# A nanobody against a death-on-curing family toxin

The target is a death-on-curing family toxin from a type II toxin-antitoxin system of the Terrabacteria group.

Target sequence: MIYLSKDQILLLHDKLIERYGGSYGVRDDGLLDSAVNAPFQSFDGNDFFPTVTDKAVRLCIGLVRNHPFIDGNKRIGALALLTTLDLNKYHFRISNAELSSVILDLAAGKINDEYLLQWVMDRID

Starting nanobody: EVQLVESGGGLVQTGDSLRLSCAASGSLASNYIMAWFRQAPGKQRELVARVWSTGLIYYADFAKVRFTISRDTAKQTVYLQMSSLRPEDTAVYYCAVYQEDTAYWGQGTQVTVSS

The two are predicted to dock like this:
Amino acid sequence: MIYLSKDQILLLHDKLIERYGGSYGVRDDGLLDSAVNAPFQSFDGNDFFPTVTDKAVRLCIGLVRNHPFIDGNKRIGALALLTTLDLNKYHFRISNAELSSVILDLAAGKINDEYLLQWVMDRID
Amino acid sequence: EVQLVESGGGLVQTGDSLRLSCAASGSLASNYIMAWFRQAPGKQRELVARVWSTGLIYYADFAKVRFTISRDTAKQTVYLQMSSLRPEDTAVYYCAVYQEDTAYWGQGTQVTVSS
Repeated sequence: MIYLSKDQILLLHDKLIERYGGSYGVRDDGLLDSAVNAPFQSFDGNDFFPTVTDKAVRLCIGLVRNHPFIDGNKRIGALALLTTLDLNKYHFRISNAELSSVILDLAAGKINDEYLLQWVMDRID
Repeated sequence: EVQLVESGGGLVQTGDSLRLSCAASGSLASNYIMAWFRQAPGKQRELVARVWSTGLIYYADFAKVRFTISRDTAKQTVYLQMSSLRPEDTAVYYCAVYQEDTAYWGQGTQVTVSS
């Protein structure tokens, strides 16, 4: 199983700002560390979230909700989700509009962790 | 705080069934996971199955066919029905609750499957 490192997320974020505009940079490095590490959080060495989809969703949620970057937190959350699934050979059948809509709902607090996980699971092959 | 009490473990023969129970005392949040983990001698503790507060279930691959997680929400109780037990299912089985970034654990119940 292949997962994004902090350095890889930083590189992807720089490219998103380059392409779509906004300010470069990390607003809060501790919140970035928290978002990147959340997928691998264990409880006395025990993993409640063992699957690729679990970890991809938790990474996305952390990046969107923790707001670790100055700009582009929703975009990097969406890209991290897509990239993690793609690196692990999952085919995610989704339009950009559907993905944007669910990420906006996540950012607005309209959906929770379980909803996003189920939403993703329903859309992968 | 949440406290968890497992029951239903024991010594059984290959091919037998067992039902584990775990009762939670204390307040469950609106968004929680109840789960069963197991730890065989000399091995890491591993997730067997989990159920979210809304009923979404996950099974580990080894459990998908032979084990069923269920719950009684009124009693705050989770069950693990284990069928066609094998010697490799021998482990301490732990109940867990995850809520609000905190995990709560029971004391464990021993399941031993003889040849």

The site comprises a target loop running from Q41 to T51, the nearby helical D54, and a patch from N112 to M121 that is mostly helix. Numbering is sequential along each chain, with no antibody scheme. All structures and binding effects here, however plausible, are predictions rather than measurements. Each mutant is made from, and compared with, the working design, the best one so far.

## N31G/W52Y

What happens when the binder's N31, which grazes target N112 and E114, becomes glycine, and W52, which rests against target F49 and E114, becomes tyrosine? The pair is expected to hurt badly. No reliable complex emerges. A smaller ring may cover F49 less well, though the glycine could also be responsible.

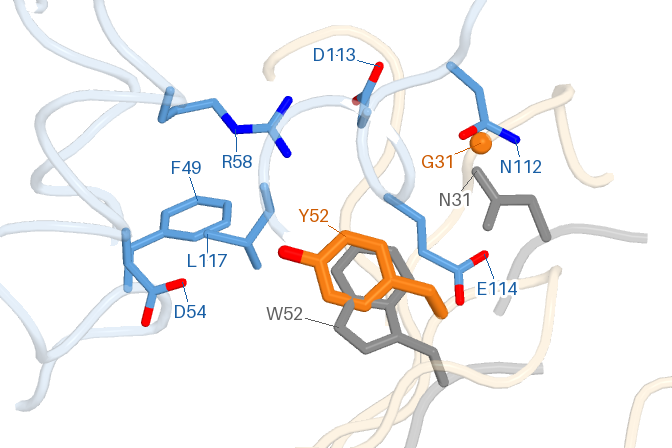
W52Y/N31G near target F49 and E114, with old side chains gray, new ones orange and target residues blue. Dashes in these pictures mark polar contacts in a single prediction; the text goes by what most predictions agree on, which may be fewer bonds.

## N31Y/A96L

How does the binder respond to larger residues at the peripheral N31 and at A96, which lies against target F48? A large setback is expected. The binding position becomes uncertain, perhaps because leucine crowds the space that F48 occupies.

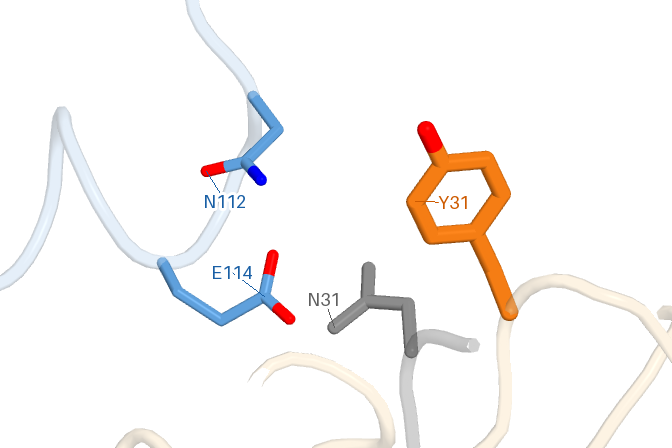
N31Y beside target N112 and E114.

## R50L/G55Y

Binder R50 hydrogen-bonds to the backbone of target F48 and forms a salt bridge with D54, while G55 skims E114. What do leucine and tyrosine do in their places? They are expected to hurt greatly, leaving no trustworthy pose. Leucine can make neither of arginine's polar bonds, which may be explanation enough.

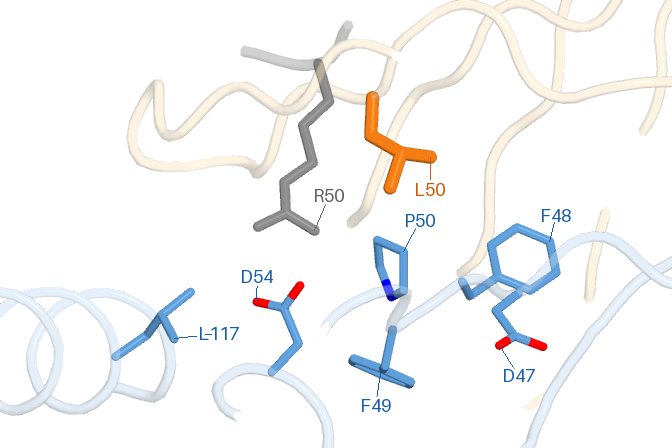
R50L with target F48, F49 and D54.

## R50K/D101P

What if R50, the partner of target F48 and D54, becomes lysine, while binder D101, just brushing target F43, becomes proline? This mutant is expected to hurt substantially. It cannot be placed with confidence, and either lysine's shorter reach or proline's constraint on CDR3 could be the cause.

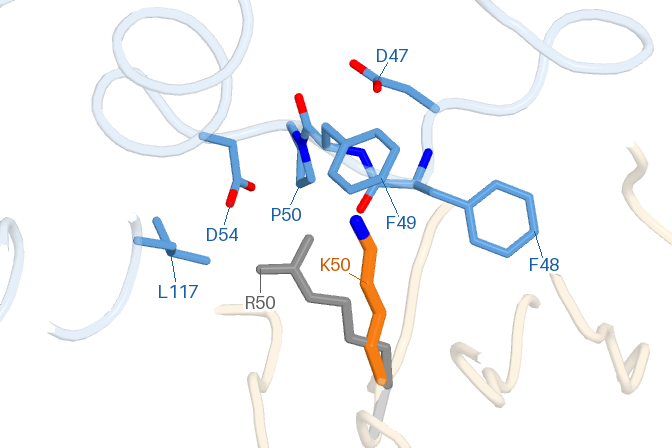
R50K near target F48 and D54, overlaid on the earlier design's pose.

## R50L/A96I

Both R50 and A96 of the binder contact target F48, so how do branched hydrophobic replacements fare? They are expected to do serious harm. No dependable pose results, and lost polar bonds and added bulk are both plausible reasons.

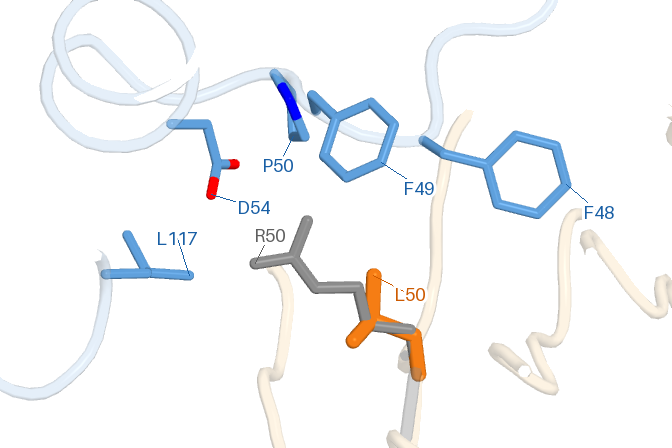
R50L near target F48 and D54, superimposed on the earlier design's pose.

## R50K

With nothing else changed, how does lysine compare with the arginine linking target F48 and D54? It is expected to hurt severely. The complex is again uncertain, so positive charge alone seems insufficient. Arginine's flat guanidinium group probably reaches both partners in a way that lysine's single amine cannot.

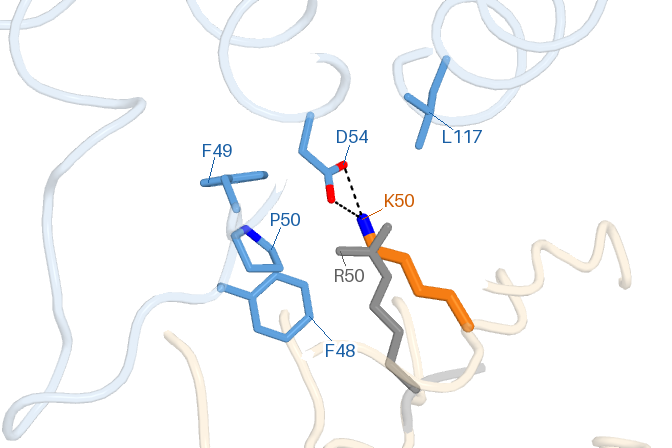
R50K alongside target F48, P50 and D54.

## I33P/R50Q

What comes of proline at binder I33, which touches target F49, and glutamine at the salt-bridging R50? The combination is expected to hurt heavily and gives no convincing pose. Glutamine can hydrogen-bond but offers D54 no charge, and proline may also distort CDR1.

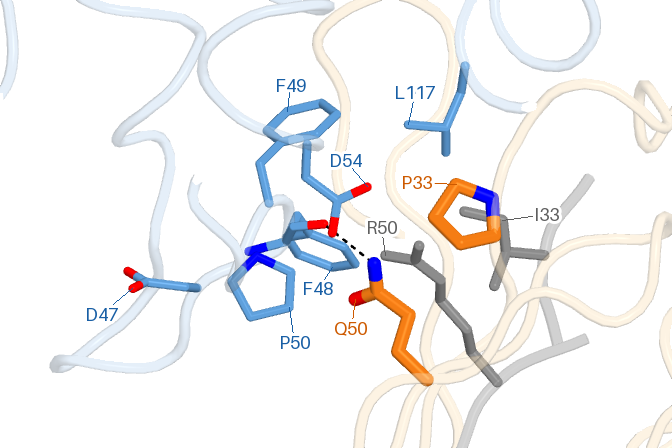
R50Q/I33P around target F48, F49 and D54.

## Y98W

Binder Y98 sits against target F43, F48 and F49. What does tryptophan do there? It is expected to help, and this mutant becomes the working design. W98 meets the same phenylalanines, and binder W105 gains a hydrogen bond to target D44. The broader, less polar ring may suit this oily cluster better.

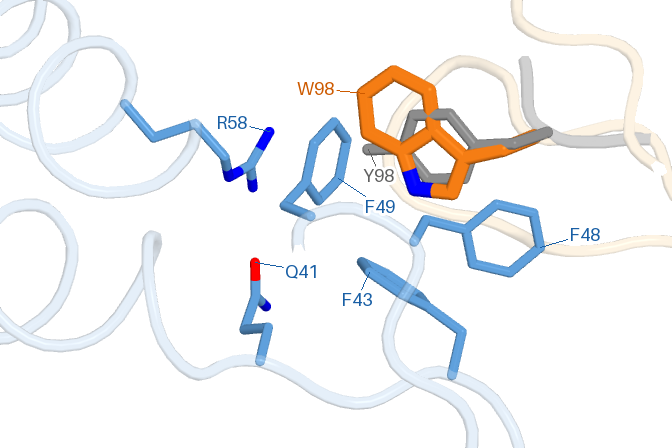
Y98W among target F43, F48 and F49.

## N31D/W98A

What follows when binder N31, at the edge of target D113 and E114, becomes aspartate, and W98, among the phenylalanines, becomes alanine? The mutations are expected to hurt sharply. No reliable pose remains. Alanine is probably too small to cover the rings, though the aspartate may contribute.

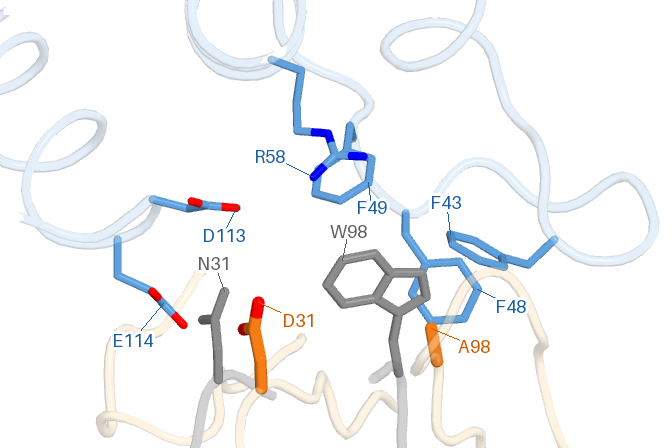
W98A/N31D with target F43, F48, F49, D113 and E114.

## I33L/W52I

Binder I33 and W52 both touch target F49, and W52 also reaches D113 and E114. How do leucine and isoleucine compare? They are expected to hurt a great deal. The placement is uncertain, suggesting that shape matters around F49 as well as hydrophobicity.

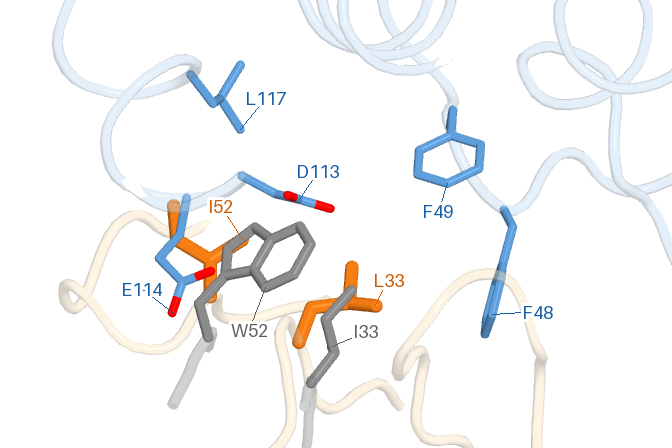
W52I/I33L near target F49, D113 and E114.

## N31D

What does aspartate alone do at N31, which lightly touches target D113 and E114? It is expected to hurt, though less than it does together with W98A. D31 has no lasting target contact. Binder I33 gains contact with F48, and L56 adds a backbone hydrogen bond to E114 but loses L117. Repulsion from the acidic pair is possible in this pose.

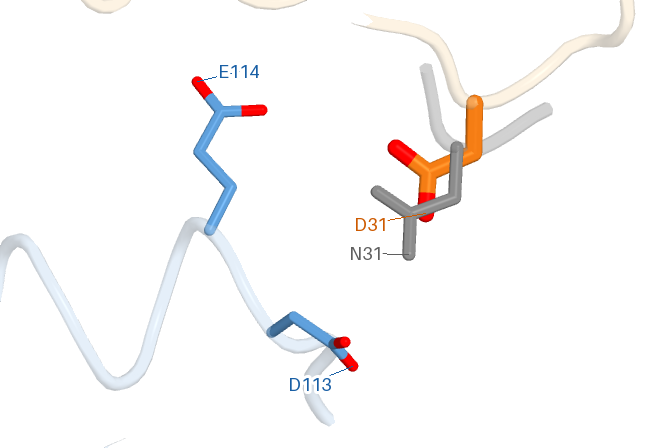
N31D beside target D113 and E114.

## W98Y/D101S

What if binder W98, against the phenylalanines, returns to tyrosine, while D101, grazing target Q41, F43 and R58, becomes serine? This is expected to hurt. Y98 keeps the aromatic contacts and S101 only brushes F43. Binder R45 gains a hydrogen bond to target N46, but L56 loses L117. Undoing Y98W is a likely part of the cost.

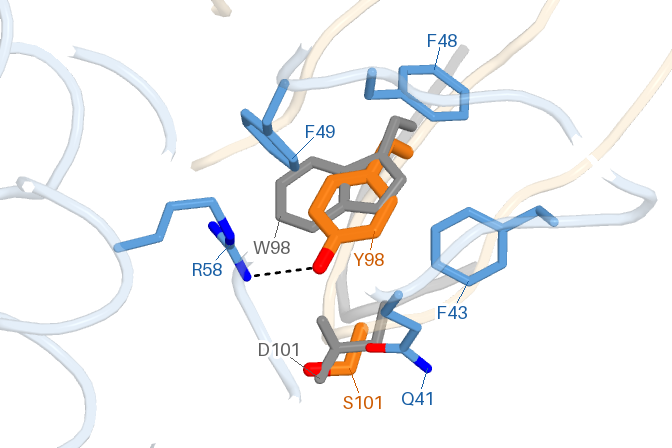
W98Y/D101S near target Q41, F43, F48, F49 and R58.

## A29S/W98L

Binder A29 has no consistent target contact, whereas W98 touches F43, F48 and F49. How do serine and leucine fare? Together they are expected to help, and both enter the working design. S29 stays off the target, and L98 retains the phenylalanine contacts, so a ring appears unnecessary here. The contacts do not explain the gain or show which mutation supplies it.

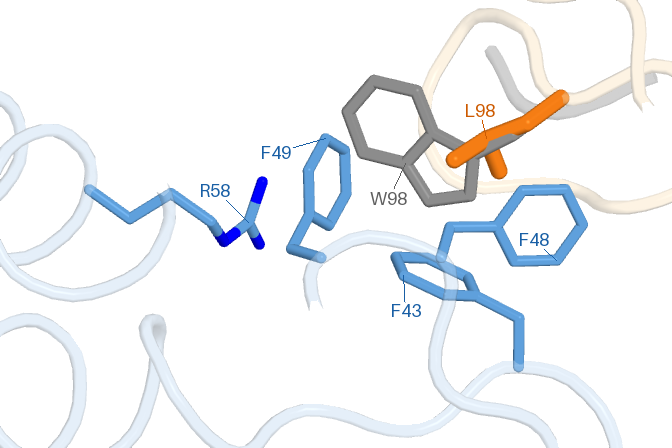
W98L facing target F43, F48 and F49.

## W52V/Y58R

What about valine at binder W52, which spans target F49, D113 and E114, with arginine at binder Y58, which lies on P50 and T51? The pair is expected to hurt markedly. No credible pose is found. Removing both rings probably strips away broad packing surfaces.

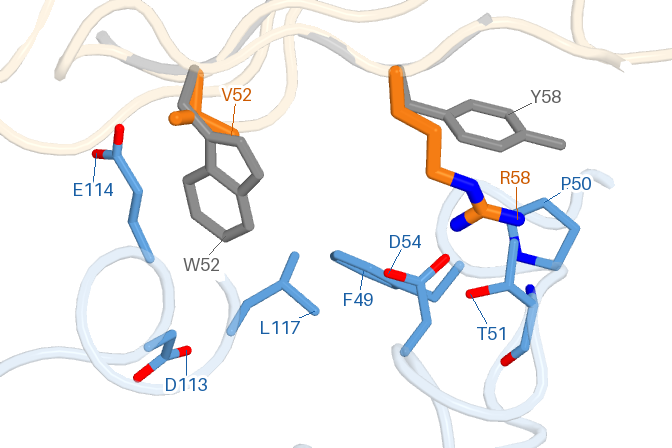
Y58R/W52V near target F49, P50, T51 and E114, laid onto the earlier design's pose.

## N31D with A29S/W98L in place

Binder N31 now skims only target N112, so what does aspartate do in this setting? It is expected to make little difference and is not kept. D31 hydrogen-bonds to N112, while binder F37 loses contact with target D47. Facing a neutral neighbor instead of acids may explain why it is tolerated this time.

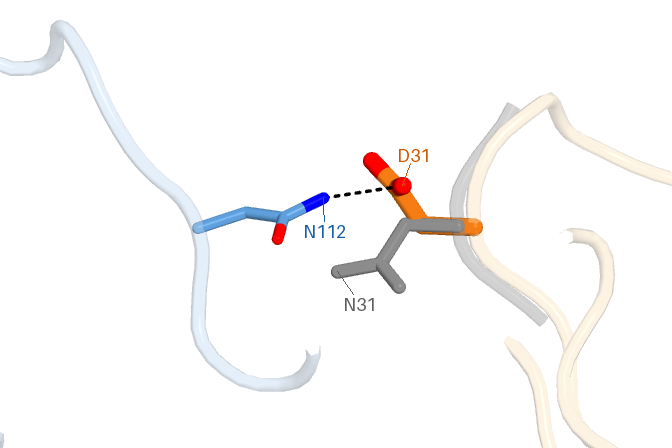
N31D next to target N112.

## G55R/L56K

What do positive charges do at binder G55, which grazes target E114, and L56, which rests on E114, L117 and Q118? They are expected to hurt considerably. R55 still only brushes E114. K56 makes a backbone hydrogen bond to E114 and a hydrogen bond to Q118, but loses L117. The new bonds may not repay the lost hydrophobic contact, or the turn may need glycine's flexibility.

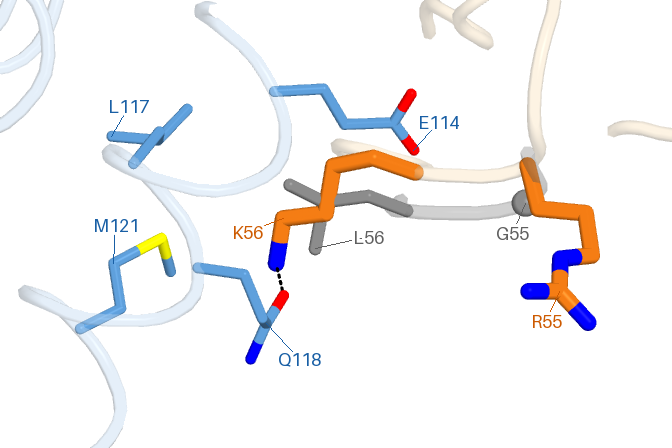
L56K/G55R with target E114, L117 and Q118.

## Y32H/T54R

Binder Y32 has no persistent target contact, while T54 touches and hydrogen-bonds to target E114. What do histidine and arginine bring? They are expected to help greatly, and both are kept. H32 remains off the target. R54 lies against E114 with a backbone hydrogen bond, binder G55 gains another, and W52 reaches L117. CDR2 appears to seat better on the helix, although no salt bridge appears and neither mutation is tested alone.

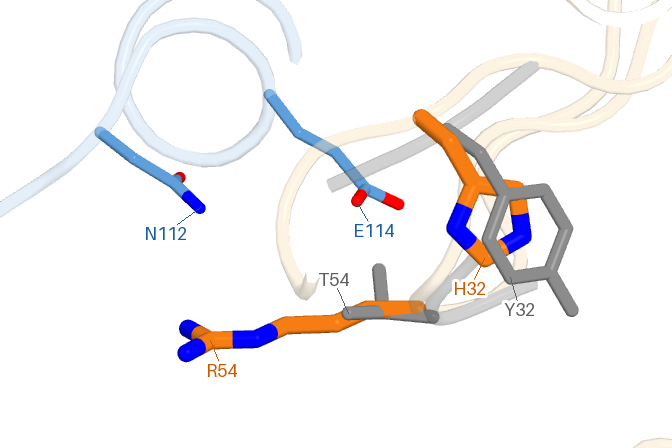
T54R/Y32H near target N112 and E114.

## What does this target want from a binder?

The best design carries A29S/Y32H/T54R/Y98L. Its modelled interface is confident, and it is predicted to be far better than the start.

Final nanobody: EVQLVESGGGLVQTGDSLRLSCAASGSLSSNHIMAWFRQAPGKQRELVARVWSRGLIYYADFAKVRFTISRDTAKQTVYLQMSSLRPEDTAVYYCAVLQEDTAYWGQGTQVTVSS

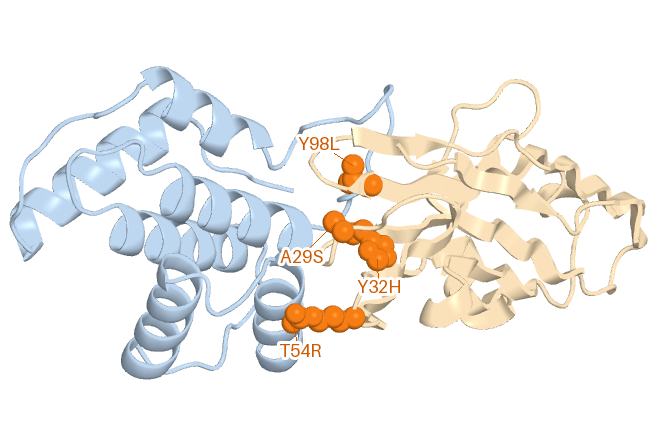
The whole final complex, with the target pale blue, the binder pale orange and side chains that differ from the start as orange spheres.

The predictions favor a hydrophobic cradle for target F43, F48 and F49, built from binder I33, A35, F37, A96, L98, A103 and W105. Position 98 accepts a sizable nonpolar side chain, with leucine in the best design, while 96 probably needs to stay small. Arginine at binder 50, bonded to the target's F48 backbone and D54, is the clearest requirement, since even lysine is expected to hurt badly.

On the target helix, the predictions favor W52 bridging F49 and L117, leucine at 56 against L117 and M121, and hydrogen bonds from binder S53, R54, G55 and L56 to E114, mostly through backbone. Binder Y58 covers target P50 and T51.

They disfavor replacing R50 and offer no support for aspartate at 31. On the weaker evidence of paired mutations, they also argue against shrinking W52, enlarging A96, putting alanine at 98, or placing positive charges at 55 and 56 together.